Ranking minibinder variants against a nucleotidyltransferase domain

The target is a polymerase beta nucleotidyltransferase domain-containing protein from Burkholderiales.

Target sequence: MRKTSGVADVLTTALTPLEKQIAVAFIFGSVAQGRESATSDIDVMLIGSLGFDDAVRHLWPLQPSLSREINPQVFSCEQFAARVDEPFFRDVLGKPKLFLIGGNDELAELVGGEP

Starting minibinder: SEREIRLDVLMESLRIFKREPIPPSMSKKEIEEIAREIVKEVAKKHGVSERIAEEALKELNRLIKLYLRQ

Computed backbone of the complex, before any changes:
């Protein structure tokens, strides 16, 4: 079963310095769905204790080599859990994902594990 | 390197942008004007070229959209 691509491997490597701060990370959107165009952005969900600035600092330098913009969406585990019923999050959760850190089990724990 | 300088301008500008309260009703144009002023000030502080500043501004505007829609 394919869980990564060449882009996913590049992003996973770049996120290594942050991995202890990341509970779950995945590519979503057109790239994850296999529907990208030549100019499609890479949408990345990052859930954990990391900050938006740290995500940008580690991912932005990849853009020239990937010939694509990278769009990080950064949330704490609490923020993500509280917002899963919003239309954006429901759409993301209901569509294909390419996991970079963690997997479906870890994501399911974030969504359904809290009162 | 030039890419490293651009990242530094971008990250400092983003940090400054995040300090200012942004009302939810603020227009896109007003937000873009704030971003432009921040980048101009940071670029002058660090003596970076106008070209690098404009490139950083394009990236900042994109990142601000992502930051504000989260």
């Amino acid at each position: 079963m394919r869980k990564t691509s060449g882009v996913a491997d590049v992003l996973t490597t770049a996120l290594t310095p942050l991995e202890k701060q990341i509970a779950v990370a995945f590519i979503f959107g057109s790239v994850a769905q296999g529907r990208e165009s030549a100019t499609s952005d890479i949408d990345v969900m990052l859930i954990g204790s990391l900050g938006f600035d740290d995500a940008v600092r580690h991912l932005w330098p990849l853009q020239p080599s990937l010939s694509r913009e990278i769009n990080p969406q950064v949330f704490s585990c609490e923020q993500f859990a509280a917002r899963v019923d919003e239309p954006f999050f429901r759409d993301v959760l209901g569509k294909p994902k390419l996991f970079l850190i963690g997997g479906n089990d870890e994501l399911a724990e974030l969504v359904g594990g809290e009162p | 390197s030039e890419r490293e300088i651009r990242l530094d301008v971008l990250m400092e500008s983003l940090r400054i942008f995040k300090r200012e309260p942004i009302p939810p009703s603020m227009s896109k144009k007003e937000i873009e004007e704030i971003a432009r002023e921040i980048v101009k000030e940071v670029a002058k502080k660090h003596g970076v070229s106008e070209r690098i500043a404009e490139e950083a501004l394009k990236e900042l505007n994109r990142l601000i959209k992502l930051y504000l829609r989260q």

Every structure and binding outcome here is computed, and none has been measured.

The first design makes L7V in the binder's first helix, where Leu7 rests against the target's Trp60. Does it retain, exceed or fall short of the predicted binding of its parent, the best design so far? It falls short. Val7 has no steady contact with the target, and binder Arg3 and Arg6 also leave Trp60. Valine is probably too short to reach the ring.

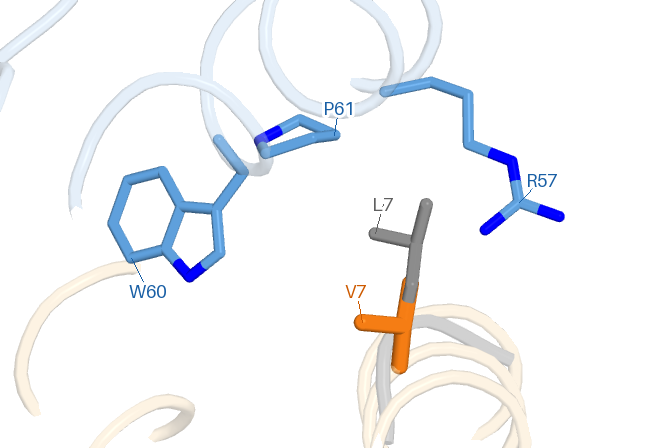
L7V beside target Arg57, Trp60 and Pro61, with the old side chain gray, the new one orange and target residues blue. Here and below, any dashes link polar atoms that lie close in one sampled model; a bond that most other predictions lack is treated as absent in the text.

L7E replaces the same leucine, together with R62I in the third helix. Binder Arg62 forms a salt bridge with target Glu69 and hydrogen bonds with target Gln63, Asn71 and the Ile70 backbone. Would this design be preferred over the parent? No, the parent is predicted to bind far better. Glu7 only grazes target Pro61, and Ile62 hardly meets target Trp60. Lost packing and lost polar bonds may both contribute.

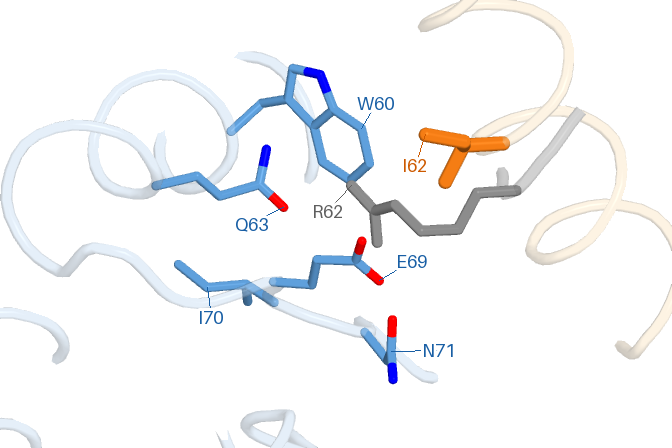
R62I with target Trp60, Gln63, Glu69, Ile70 and Asn71.

Binder Leu10, in the first helix, also lies against target Trp60. Is L10W, paired with R62Y at the hydrogen-bonding arginine, likely to strengthen binding? No, it is predicted to weaken it greatly. No reliable bound arrangement emerges, so there are no new contacts to read. The bulky rings may fit poorly, but neither can be singled out.

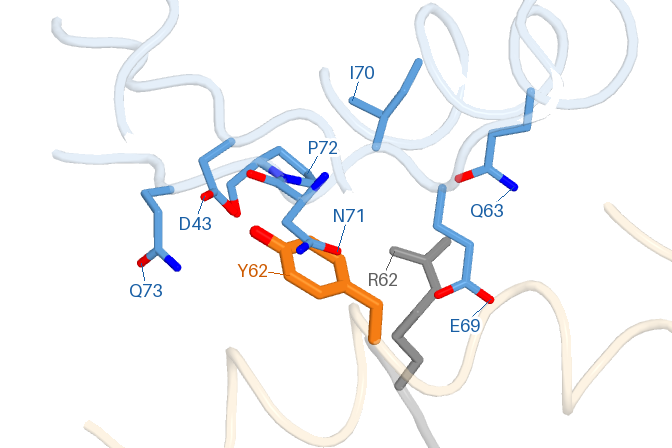
R62Y overlaid on the parent's pose, near target Gln63, Glu69, Ile70 and Asn71.

Does R62W alone, replacing the arginine that pairs with target Glu69, weaken or strengthen the modelled association? It weakens it. Trp62 packs against target Trp60 and keeps a hydrogen bond to target Asn71, but the salt bridge and the other hydrogen bonds disappear. A neutral ring apparently cannot replace a charged group that serves several partners at once.

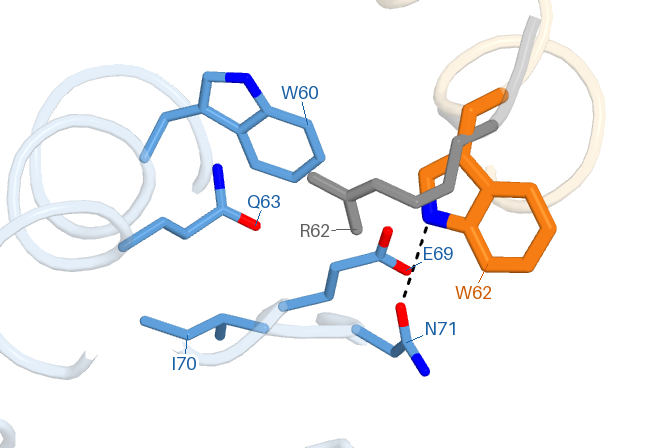
R62W among target Trp60, Gln63, Glu69, Ile70 and Asn71.

L10K puts lysine in place of a leucine that covers target Trp60. Can this design out-bind the parent? No, it is predicted to fall far short, and the binder cannot be placed with confidence. A likely reason is the cost of burying a charge at a nonpolar contact.

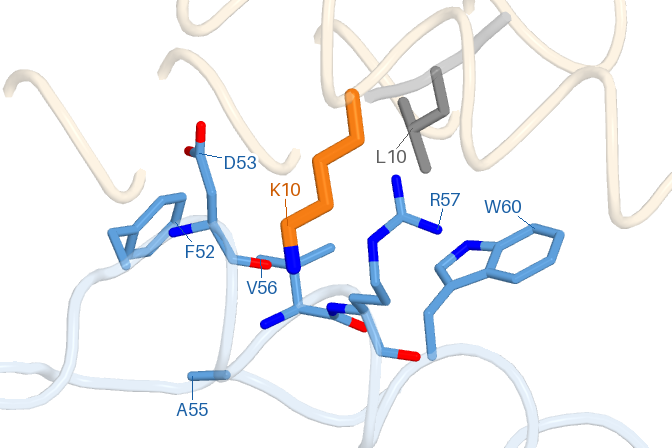
L10K overlaid on the parent's pose, near target Phe52, Val56 and Trp60.

L10V and R62S shorten both the leucine on target Trp60 and the arginine on target Glu69. Does the design retain, exceed or fall short of the parent's predicted binding? It falls short. Val10 loses steady contact, while Ser62 touches target Trp60 and makes none of arginine's polar bonds. A new salt bridge from binder Asp8 to target Arg57 appears insufficient to make up for the pair.

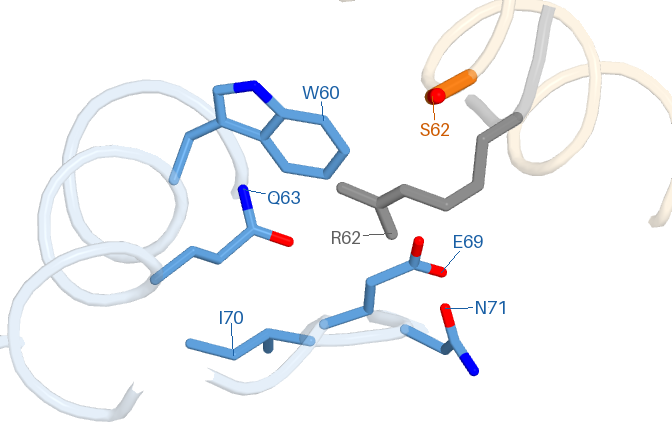
R62S with target Trp60, Gln63, Glu69, Ile70 and Asn71.

Binder Met11, in the first helix, lies across target Asp53, Val56 and Arg57. Would M11K be preferred over the parent? No, the parent is expected to bind far better. The variant yields no trustworthy complex. Although lysine could in principle pair with Asp53, its charge probably sits badly beside nonpolar Val56 and positive Arg57.

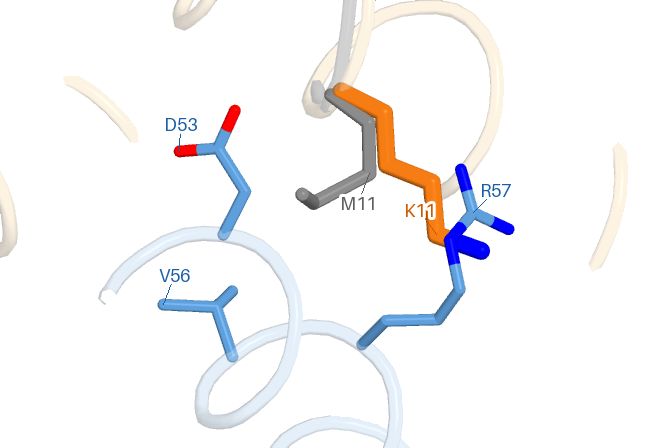
M11K overlaid on the parent's pose, beside target Asp53, Val56 and Arg57.

In the binder's third helix, Leu63 touches target Phe52 and Val56, and Leu66 touches target Phe52 and Asn71. Are L63N and L66Y together likely to strengthen binding? No, predicted binding is much weaker, and the binder's placement is uncertain. Both mutations bring polar groups to a largely hydrophobic patch, which may be the trouble, though their separate effects are unknown.

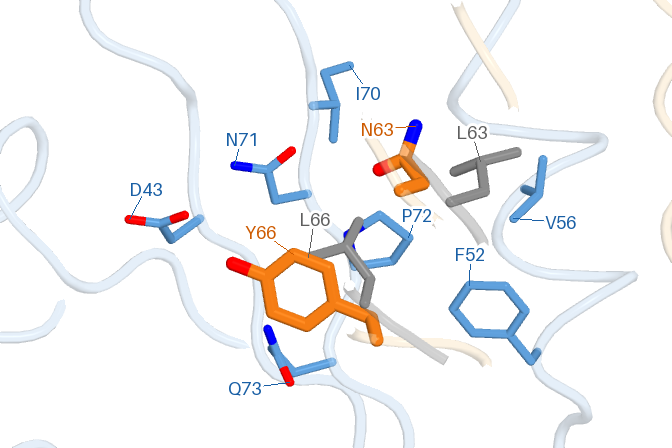
L63N and L66Y overlaid on the parent's pose, near target Phe52, Val56, Asn71 and Pro72.

Binder Lys18, in the first helix, forms a salt bridge with target Asp53. Does K18R weaken or strengthen the modelled association? It weakens it. Arg18 keeps the salt bridge and nothing else changes at the interface, so the contacts do not explain the loss.

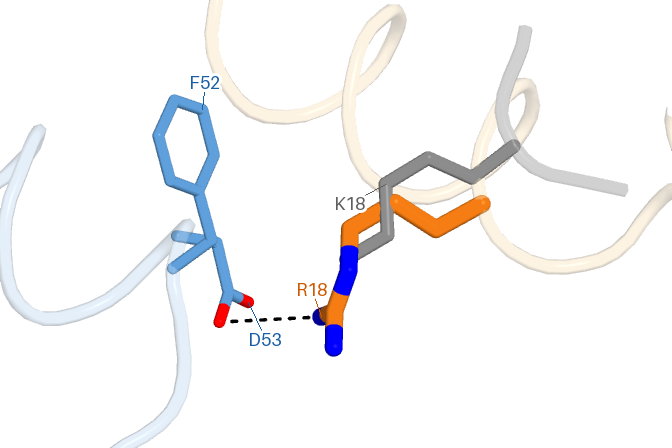
K18R beside target Phe52 and Asp53.

L7F places an aromatic ring where binder Leu7 meets target Trp60. Can this design out-bind the parent? Yes, it is predicted to, and L7F is carried forward. Phe7 packs against both Trp60 and Arg57 of the target, although binder Arg6 loosens its contact with Trp60. Taken with the valine result, this suggests that the position rewards reach and a broad nonpolar face.

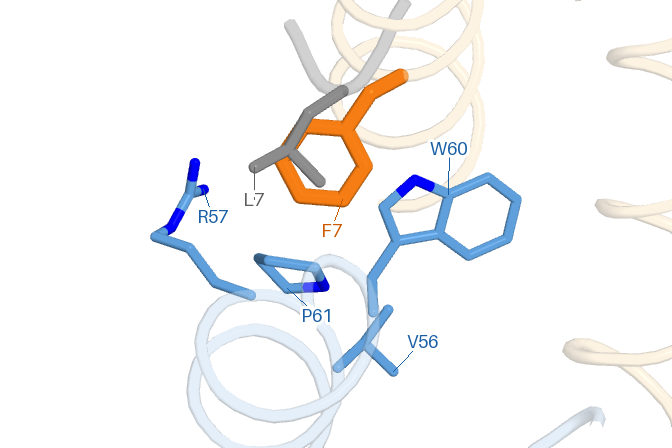
L7F with target Val56, Arg57, Trp60 and Pro61.

In the new parent, binder Met11 touches target Asp53 and Val56. Does M11K now retain, exceed or fall short of the parent's predicted binding? It falls far short, again without a dependable bound structure. Phe7 does not appear to offset the cost of trading methionine's packing for a charge.

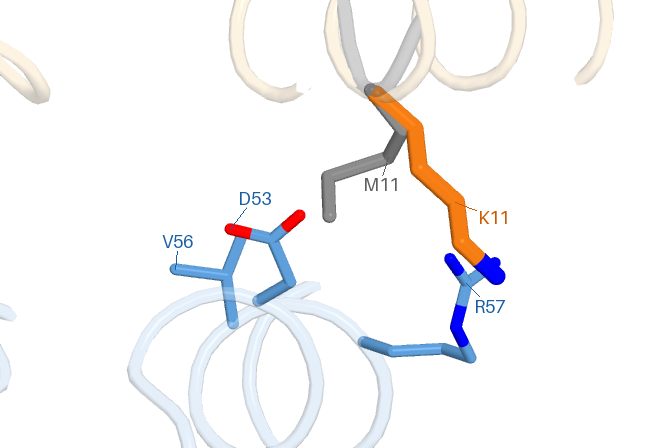
M11K overlaid on the parent's pose, with target Asp53, Val56 and Arg57.

Binder Tyr67, in the third helix, leans on target Phe52. Would Y67V be preferred over the parent? No, predicted binding is about the same, and tyrosine stays. Val67 still reaches Phe52, so a ring seems unnecessary here. Binder Lys18 and Gln70 lose packing against target Asp53 and Phe75, respectively, at no evident cost.

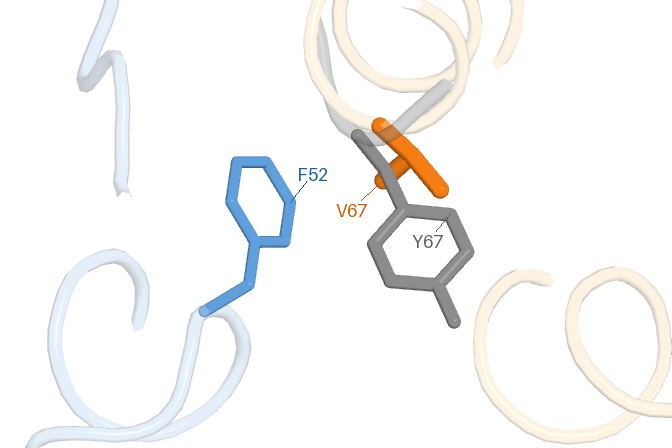
Y67V next to target Phe52.

Binder Arg6 now only brushes target Trp60, while binder Leu66 contacts target Phe52 and Asn71. Are R6I and L66F together likely to strengthen binding? Yes, according to the prediction, and both join the parent. Ile6 packs against Trp60, and Phe66 adds target Pro72 and Gln73 to leucine's contacts. Binder Phe7, Met11 and Leu63 also gain target Pro61, Arg57 and Pro72, respectively, while binder Gln70 loses its backbone hydrogen bond to target Arg83. Fuller hydrophobic packing is a plausible cause, but the credit belongs to the pair.

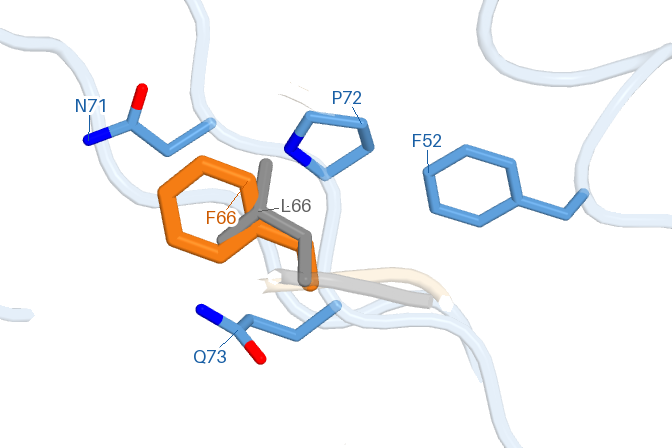
L66F with target Phe52, Asn71, Pro72 and Gln73.

In the first helix, binder Arg3 touches target Trp60 and Pro64 and hydrogen bonds to the Trp60 backbone, while binder Leu14 touches target Phe52, Asp53 and Val56. Does R3M with L14V weaken or strengthen the modelled association? It does neither, so the parent stands. Met3 keeps the packing without the hydrogen bond, and Val14 gives up only Val56. The remaining contacts may suffice, or opposing effects may cancel.

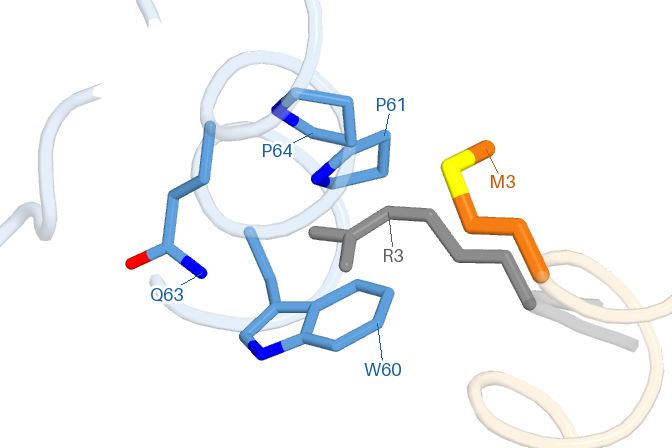
R3M near target Trp60, Pro61, Gln63 and Pro64.

K18M removes the binder lysine that lies against target Asp53 and pairs with its charge. Can this design out-bind the parent? Yes, it is predicted to, and the mutation is kept. Met18 packs against both Phe52 and Asp53 of the target. Binder Gln70 regains its backbone hydrogen bond to target Arg83, while binder Phe66 leaves target Gln73. Since lysine and arginine both form the salt bridge, nonpolar cover for Phe52 appears to be worth more than that charge pair.

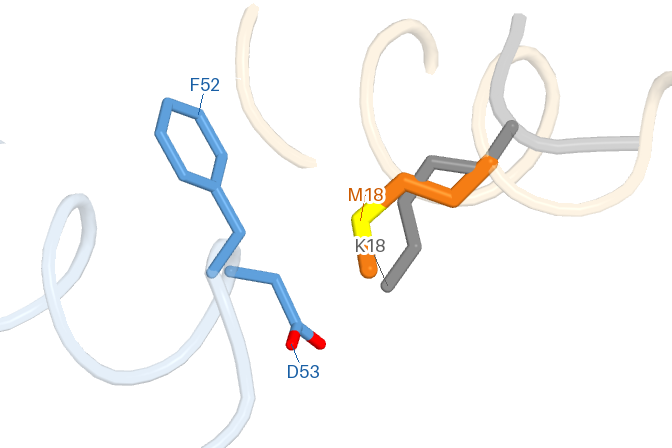
K18M beside target Phe52 and Asp53.

R3N shortens the binder arginine on target Trp60 and Pro64, and A56V changes a third-helix alanine with no steady target contact. Does this design retain, exceed or fall short of the parent's predicted binding? It roughly retains it, and neither mutation is adopted. Asn3 only skims those target residues, and the binder's Val56 makes no lasting contact. Together with the R3M design, this suggests that position 3 is tolerant.

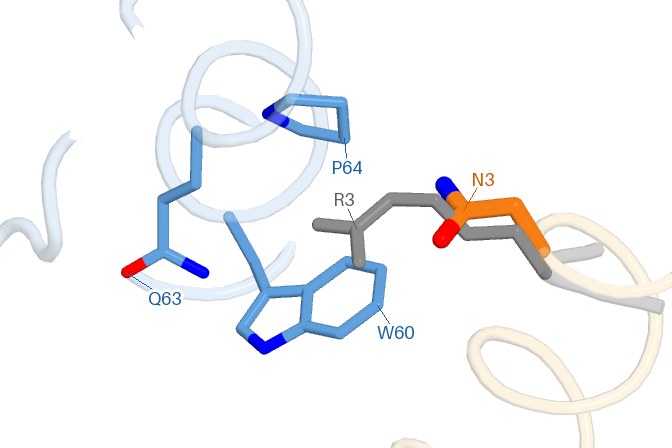
R3N near target Trp60, Gln63 and Pro64.

The best design overall carries R6I, L7F, K18M and L66F, and is predicted to bind far better than the start, with a confidently modelled interface.

Its sequence: SEREIIFDVLMESLRIFMREPIPPSMSKKEIEEIAREIVKEVAKKHGVSERIAEEALKELNRLIKFYLRQ

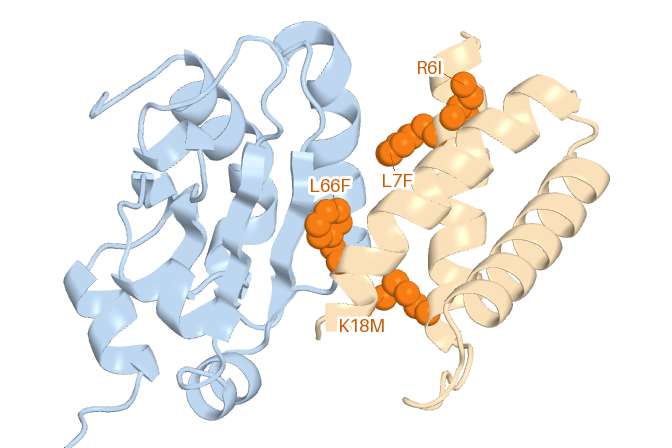
The whole final complex, with the target pale blue, the binder pale orange and side chains that differ from the start as orange spheres.

The predictions favor a binder whose first and third helices lay nonpolar side chains over the target's Phe52, Val56 and Trp60. Around Trp60, that means phenylalanine at binder position 7 and leucine at 10, with methionine at 11 covering the neighboring Val56. Around Phe52, it means methionine at binder position 18 and hydrophobic residues at 14, 63 and 67. Binder Ile6 and Phe66 are favored as a pair. The main polar anchor is binder Arg62, which engages target Gln63, Glu69, Ile70 and Asn71 and is matched by no design that replaces it.

The predictions disfavor lysine at binder position 10 or 11, valine at 7 and arginine at 18. Glutamate at 7, tryptophan or valine at 10, and polar groups at 63 and 66 are also suspect, though they appear only in paired mutations. Binder position 67 tolerates valine, and positions 3, 14 and 56 seem to accept the changes tried, without predicted gain.